# A helical minibinder against TnpV

The starting design is a 66-residue minibinder that lays two helices, joined by a loop, against a largely helical surface of the TnpV protein from *Enterococcus casseliflavus*. All structures and binding outcomes described here are predicted, and none has been measured.

Target sequence, possibly a single domain of the protein: MKKQSEENMKEKNLSSDLFNDQVLTEYGIMAAEYLQANNPMTFEMKLMQGELMDYLLKKEAWAIEMEIETFKKLKKEVKEPTTINILESEQHNKNLLSQAKEITQEILLNSLPTRPMNLNQDPFST

Starting binder: SDSDELIRLLDEALDVIEDLLKELVDKADDDEDVEADNSTAREFLDLLVRLIRRHLVREPREERSR

In helix 1, binder Leu9 rests against target Ala61, Ile64 and Glu65, while Val16 and Leu20 meet target Phe71. From helix 2, binder Thr40 and Phe44 reach target Phe71 and Leu97, and Leu47 touches target Ile64. Salt bridges surround these contacts, joining binder Arg8, Asp15, Glu23, Lys27, Glu43 and Arg54 to target Glu65, Lys72, Lys75, Glu80, Lys101 and Glu60, respectively.

Each variant carries a few swaps in the binder and is compared with the incumbent, the best design up to that point.

## Salt bridges and the Phe71 patch

The first variant changes lysine 27 to leucine, aspartate 37 to serine and arginine 54 to glutamine. It ranks worse than the starting design and cannot be placed reliably on the target. Removing Asp37 should relieve repulsion from target Glu90, but the other swaps take away the positive charges paired with target Glu80 and Glu60. Those losses plausibly outweigh any relief.

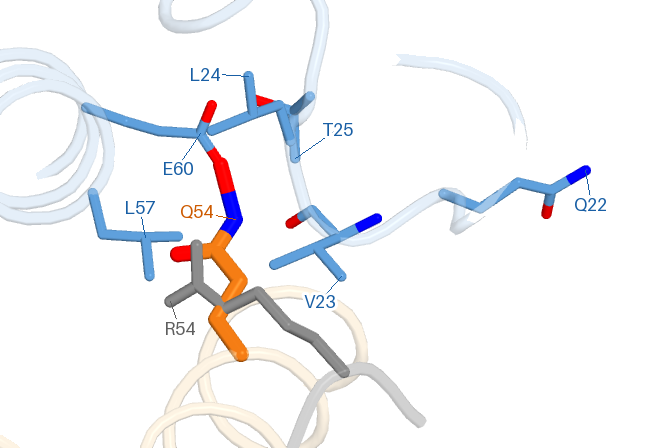
Arginine 54 to glutamine near target Val23, Leu57 and Glu60, with the old side chain gray, the new one orange and target residues blue. These views use one predicted model apiece and draw its polar contacts as dashes; the text counts only contacts that most of the models share.

Aspartate 37 to serine returns, now with phenylalanine 44 to arginine, and the variant scores far below the incumbent. No dependable complex emerges. Phe44 lies against target Phe71 and Leu97, a nonpolar setting that offers little to compensate a charge for leaving water. Arginine is the likelier culprit, although Ser37 has now appeared in both setbacks.

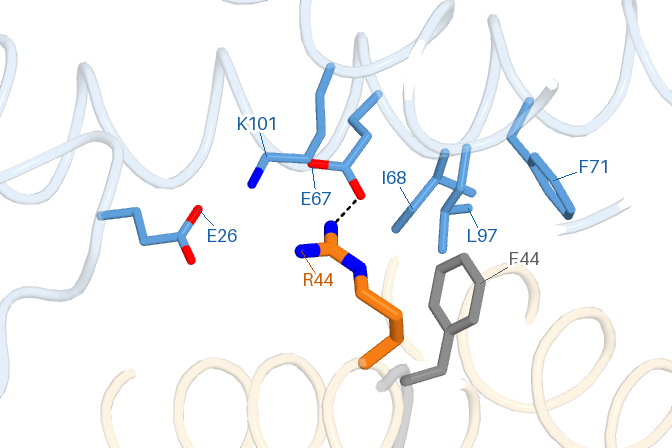
Phenylalanine 44 to arginine, with target Ile68, Phe71 and Leu97.

With serine 39 to histidine and arginine 54 to lysine, predicted binding is essentially unchanged, and the incumbent stays. His39 keeps the backbone hydrogen bond to target Glu90 but loses the one made by the serine side chain. Lys54 preserves the salt bridge to target Glu60 and the contact with Val23, while letting go of Leu57. Binder Arg50 also slips off target Thr25. Retaining the charge at 54 may matter more than these finer contacts.

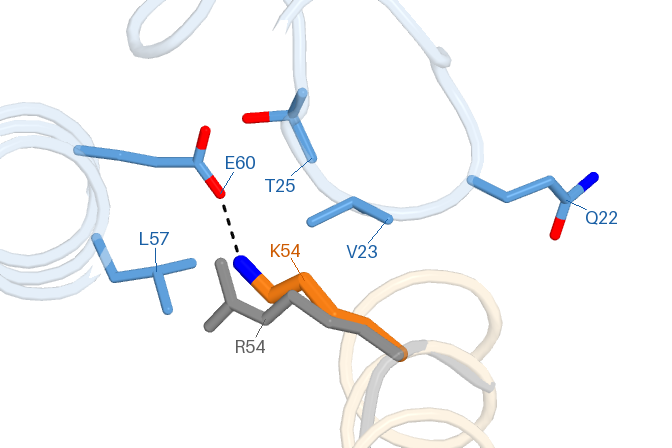
Arginine 54 to lysine, with target Val23, Leu57 and Glu60.

## Helix 1 and the flanking charges

A variant combining arginine 8 to glutamine, leucine 9 to histidine and leucine 20 to glycine comes out far behind in the prediction. Its position on the target is uncertain, but the old contacts suggest several costs. Glutamine cannot form Arg8's salt bridge with target Glu65, histidine brings polarity to target Ala61 and Ile64, and glycine leaves no side chain to cover target Phe71. Glycine also tends to destabilize helices.

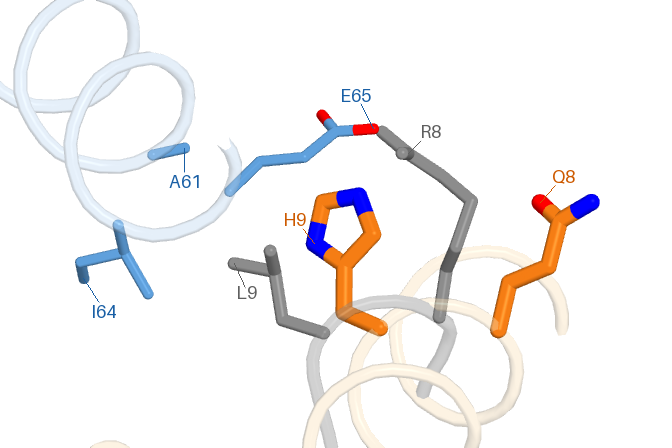
Leucine 9 to histidine and arginine 8 to glutamine, laid onto the earlier design's pose beside target Ala61, Ile64 and Glu65.

Changing glutamate 12 to aspartate and lysine 27 to glutamine reduces predicted binding and leaves the docking unresolved. Glu12 touches target Ile68 while sitting near the similarly charged Glu65 and Glu69. Aspartate keeps that unfavorable charge and offers less carbon surface. Gln27, like the earlier leucine, cannot supply a positive partner for target Glu80.

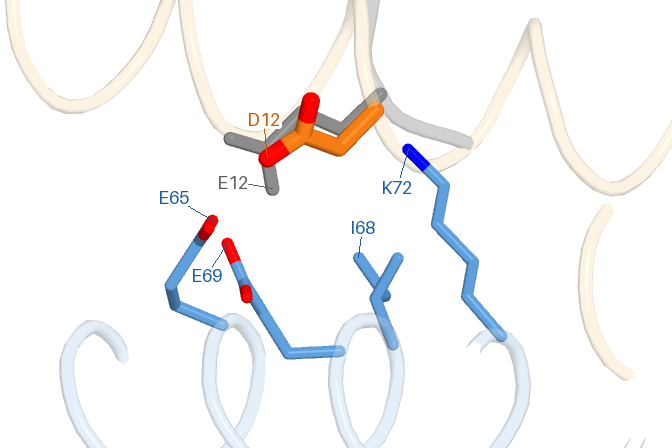
Glutamate 12 to aspartate among target Glu65, Ile68 and Glu69.

Glutamate 23 to arginine, aspartate 33 to glutamate and arginine 50 to methionine together rank worse, with no trustworthy placement. Binder Glu23 pairs with target Lys75 and hydrogen-bonds to Asn93, despite lying near the acidic Glu80. Reversing its charge might suit Glu80 but would oppose Lys75. Methionine cannot reproduce Arg50's hydrogen bond to the backbone of target Asp21, and Asp33 has no regular contact to lose.

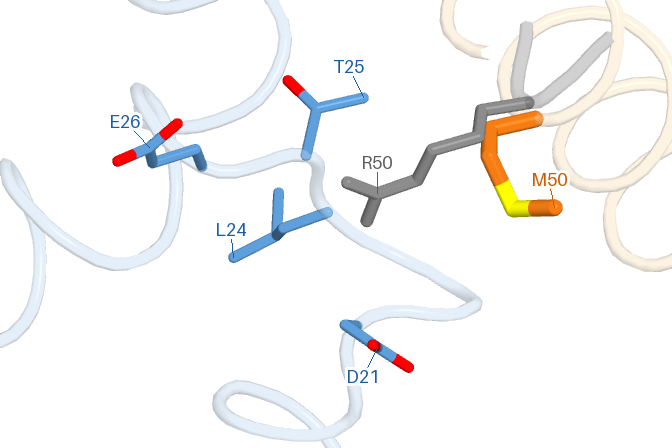
Arginine 50 to methionine, laid onto the earlier design's pose near target Asp21, Thr25 and Glu26.

## The loops and helix 2

Asparagine 38 to serine and arginine 61 to lysine give a variant that scores above the starting design and becomes the incumbent. In the connecting loop, Asn38 only grazes target Glu90, whereas Ser38 forms a hydrogen bond with it. Binder Leu51 also gains contact with target Ile64. Position 61 stays clear of the target, so the serine offers the more direct explanation, though its effect is not isolated.

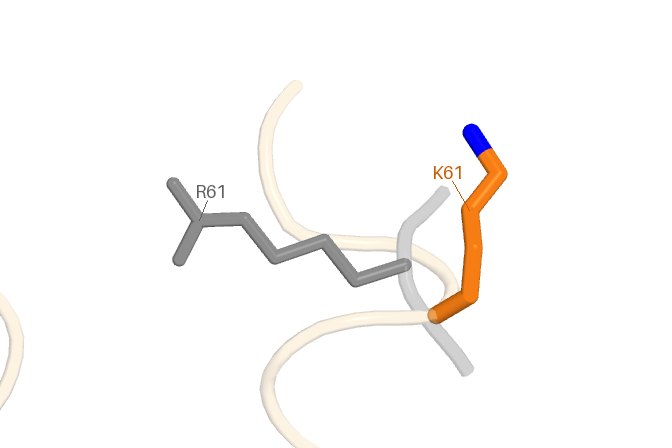
Arginine 61 to lysine, with no target residue near enough to be drawn.

Swapping aspartate 2 to methionine and threonine 40 to valine improves predicted binding, and both swaps are carried forward. Valine resembles threonine in shape but has a methyl group in place of the hydroxyl. It gives up the side-chain hydrogen bond to target Glu90, keeps the backbone one, and adds target Lys94 to its contacts with Phe71, Asn93 and Leu97. The site appears to favor a small nonpolar group. Met2 makes no lasting contact at this stage, but an indirect contribution is possible.

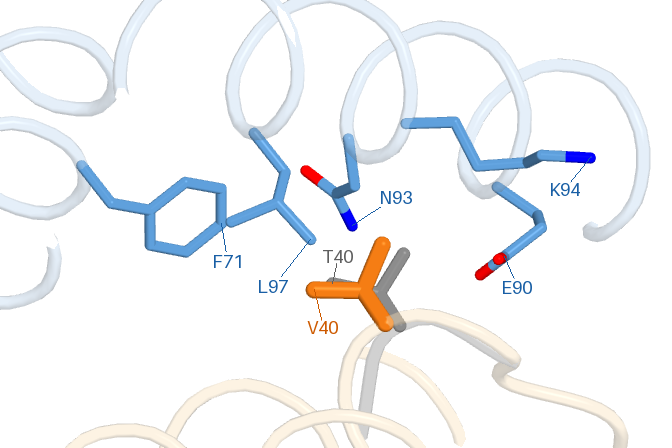
Threonine 40 to valine among target Phe71, Glu90, Asn93, Lys94 and Leu97.

The next variant pairs phenylalanine 44 to arginine with arginine 54 to leucine, and it ranks far worse. Arg44 still touches target Phe71 but loses Ile68 and Leu97. Leu54 meets target Ala61, abandoning Leu57, the salt bridge to Glu60 and a hydrogen bond to the Val23 backbone. The binder shifts: its Leu47 and Leu48 reach target Ile68, while its Leu9 leaves its site. Placing charge on a nonpolar patch and removing it from a polar one probably displaces the helices.

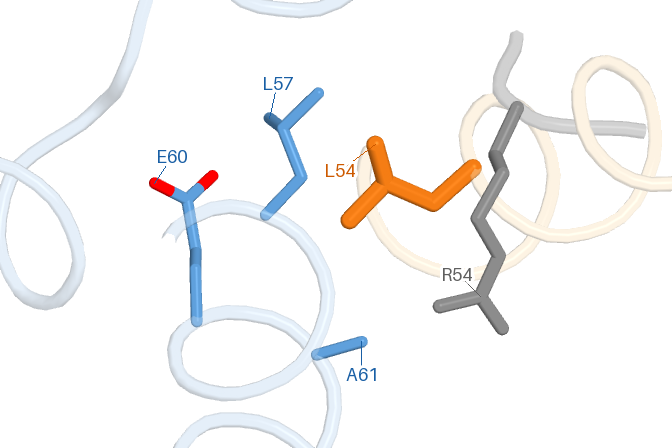
Arginine 54 to leucine near target Leu57, Glu60 and Ala61, with the old binder laid onto the new pose.

## The nonpolar face and its margins

For glutamate 23 to aspartate, lysine 27 to alanine and leucine 47 to glutamine, predicted binding is greatly reduced. The model settles on no clear arrangement. Asp23 may be too short to reach target Lys75 and Asn93. Ala27 lacks both the charge for target Glu80 and the long chain that lies along Ile86 and Ser89, while Gln47 presents a polar amide to target Ile64. Any of these could contribute.

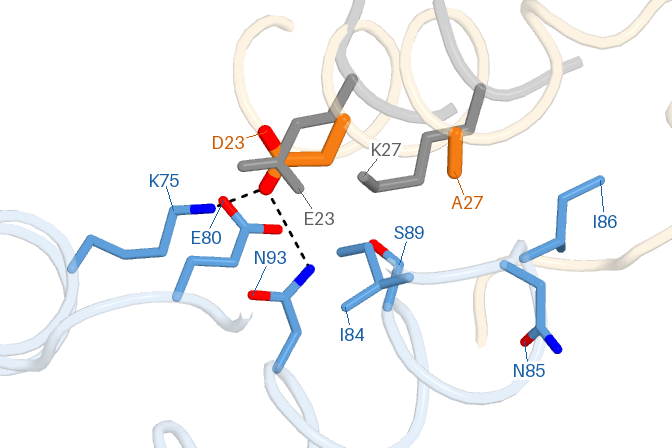
Lysine 27 to alanine and glutamate 23 to aspartate, with target Lys75, Glu80, Ile86, Ser89 and Asn93.

A variant with leucine 9 to arginine and arginine 58 to leucine scores far below the incumbent and has no convincing bound structure. Arg58 by now merely brushes target Val23 and Met53, so suspicion falls on position 9. Target Glu65 might seem to invite an arginine, but Leu9 also covers Ala61 and Ile64. Like the histidine variant, this result suggests a preference for a nonpolar side chain.

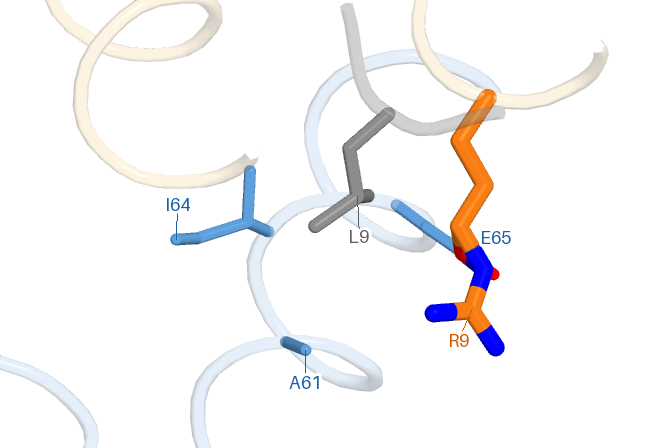
Leucine 9 to arginine beside target Ala61, Ile64 and Glu65.

Valine 16 to alanine with leucine 20 to glycine comes out far behind in the prediction, and its docking is indeterminate. Both original side chains touch target Phe71, and Val16 also meets Lys72. Shrinking them probably leaves the aromatic ring poorly covered, with glycine loosening the helix as well.

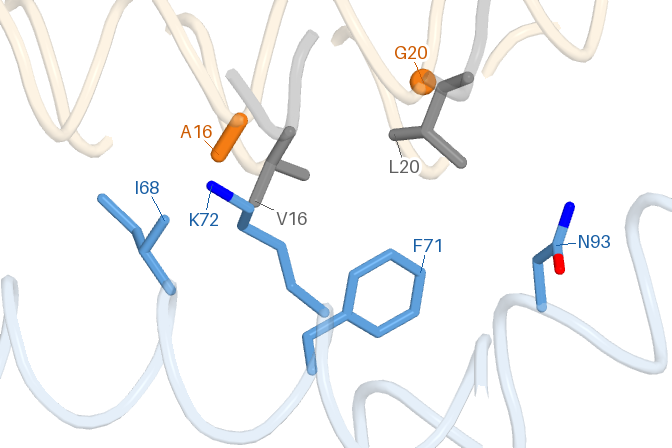
Valine 16 to alanine and leucine 20 to glycine, with target Ile68, Phe71 and Lys72.

Aspartate 11 to arginine, alanine 28 to glutamine and valine 57 to arginine yield a variant that ranks better and takes over as incumbent. In the loop, the longer Gln28 settles against target Ile86, which alanine hardly reaches. Binder Val34 gains contact with target Leu87, and Arg8 lies more closely along target Glu65. Neither new arginine consistently touches the target, though both make the binder less negative opposite a glutamate-rich surface. Packing, charge or both may be responsible.

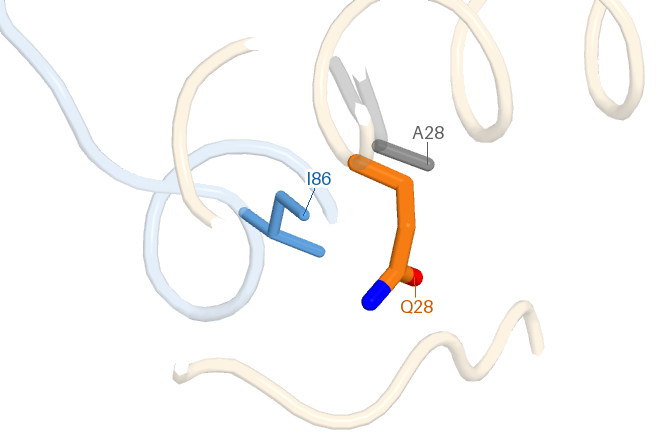
Alanine 28 to glutamine beside target Ile86.

## Around target Glu65 and Glu90

Glutamate 12 to methionine and serine 39 to alanine leave predicted binding about the same, and neither is adopted. Met12 removes the repulsion from target Glu65 and Glu69 and lies against both, as well as Ile68. Ala39 retains only the backbone hydrogen bond to target Glu90. The effects may cancel, or both may be small.

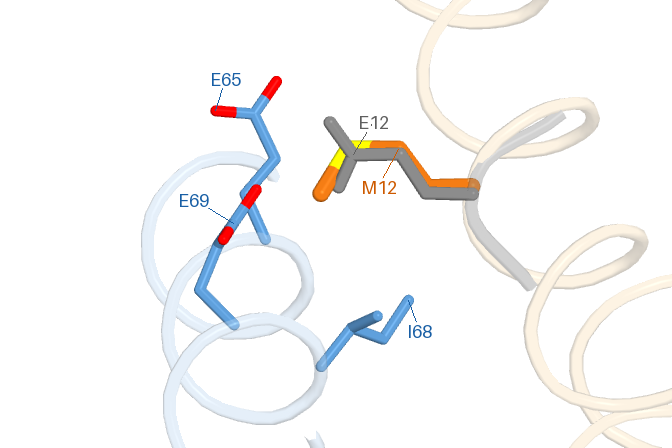
Glutamate 12 to methionine, with target Glu65, Ile68 and Glu69.

With valine 40 to arginine and leucine 51 to tyrosine, the variant ranks far worse and finds no well-defined seat on the target. The space between target Phe71, Asn93, Lys94 and Leu97 accepts threonine or valine, but a long, charged arginine probably crowds it. Tyrosine also adds bulk where Leu51 only skims target Thr25, Glu60 and Ile64.

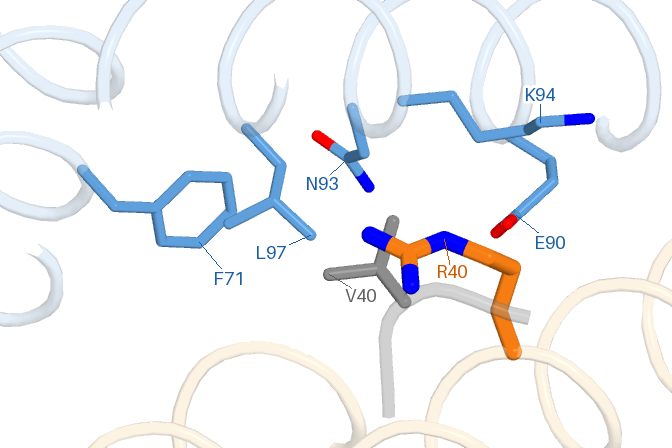
Valine 40 to arginine, laid onto the earlier design's pose among target Phe71, Glu90, Asn93, Lys94 and Leu97.

Leucine 21 to isoleucine, serine 39 to alanine and leucine 48 to alanine score level with the incumbent, which is retained. Binder positions 21 and 48 have no persistent target contact, and Ala39 again keeps its backbone bond to target Glu90. Every variant at 39 has held level, suggesting that the serine hydroxyl is dispensable.

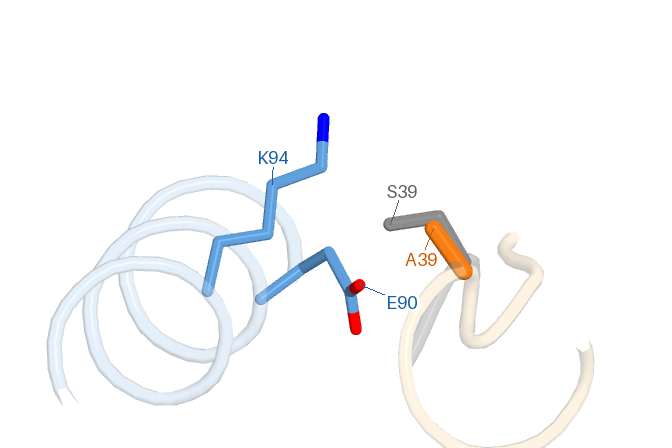
Serine 39 to alanine near target Glu90 and Lys94.

A variant with leucine 10 to threonine, glutamate 12 to methionine and aspartate 46 to alanine comes out ahead in the prediction and becomes the incumbent. Met12 again spreads across target Glu65, Ile68 and Glu69, while positions 10 and 46 remain out of contact. Binder Val40 loses its backbone bond to target Glu90, and Glu43 lifts away from target Leu97. Methionine brought no net gain when paired with Ala39, so it cannot take sole credit, and the contacts leave the improvement partly unexplained.

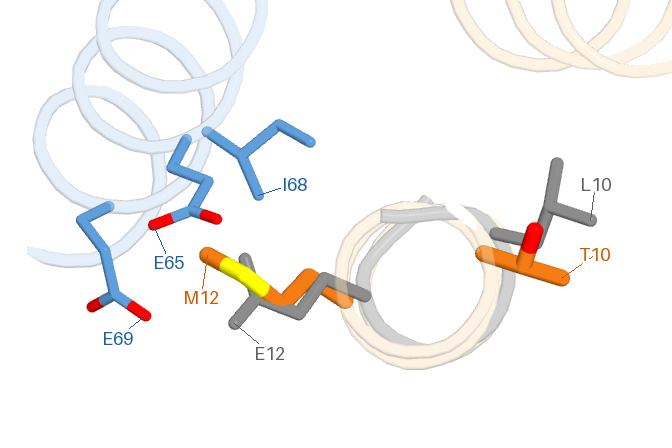
Glutamate 12 to methionine and leucine 10 to threonine, with target Glu65, Ile68 and Glu69.

## The assembled interface

That variant is the best overall. It ranks far better than the starting design, and its interface is predicted with confidence.

Final binder: SMSDELIRLTRMALDVIEDLLKELVDKQDDDEDVEADSSVAREFLALLVRLIRRHLRREPKEERSR

It carries forward Met2, Thr10, Arg11, Met12, Gln28, Ser38, Val40, Ala46, Arg57 and Lys61. In this model, binder Met2 reaches target Leu57 and Arg50 forms a salt bridge with target Glu26, while the loop contacts of Gln28 and Ser38 are no longer evident.

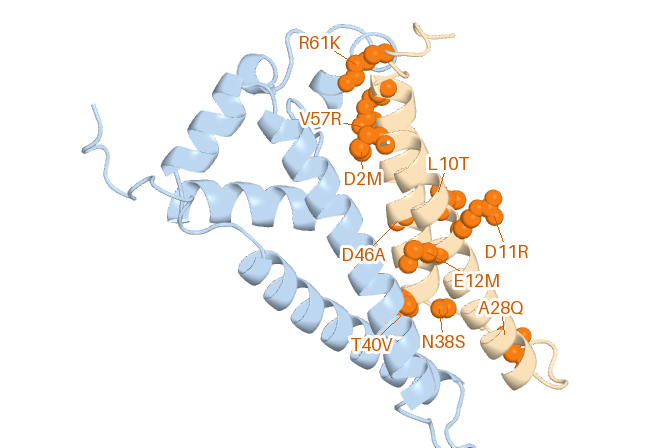
The final complex, with the target pale blue, the binder pale orange and side chains that differ from the start as orange spheres.

## What TnpV wants from a binder

The predictions favor nonpolar cover for target Ala61, Ile64, Ile68, Phe71 and Leu97. Binder Leu9, Val16, Leu20, Phe44 and Leu47 supply it, along with a compact valine at 40. Methionine at 12 fits between the target's glutamates without repelling them.

Around this core, they favor long positive side chains at binder positions 8, 27 and 54, facing target Glu65, Glu80 and Glu60. Lysine appears to serve as well as arginine at 54. The best model also retains Arg50, and its Asp15, Glu23 and Glu43 pair with target Lys72, Lys75 and Lys101. Position 39 tolerates serine, alanine or histidine.

Because the swaps come in groups, single-position preferences remain inferences. With that caution, the predictions argue against polar or charged side chains at 9, 44 and 47, a bulky charge at 40, trimming 16 and 20, and removing the positive charge at 27 or 54.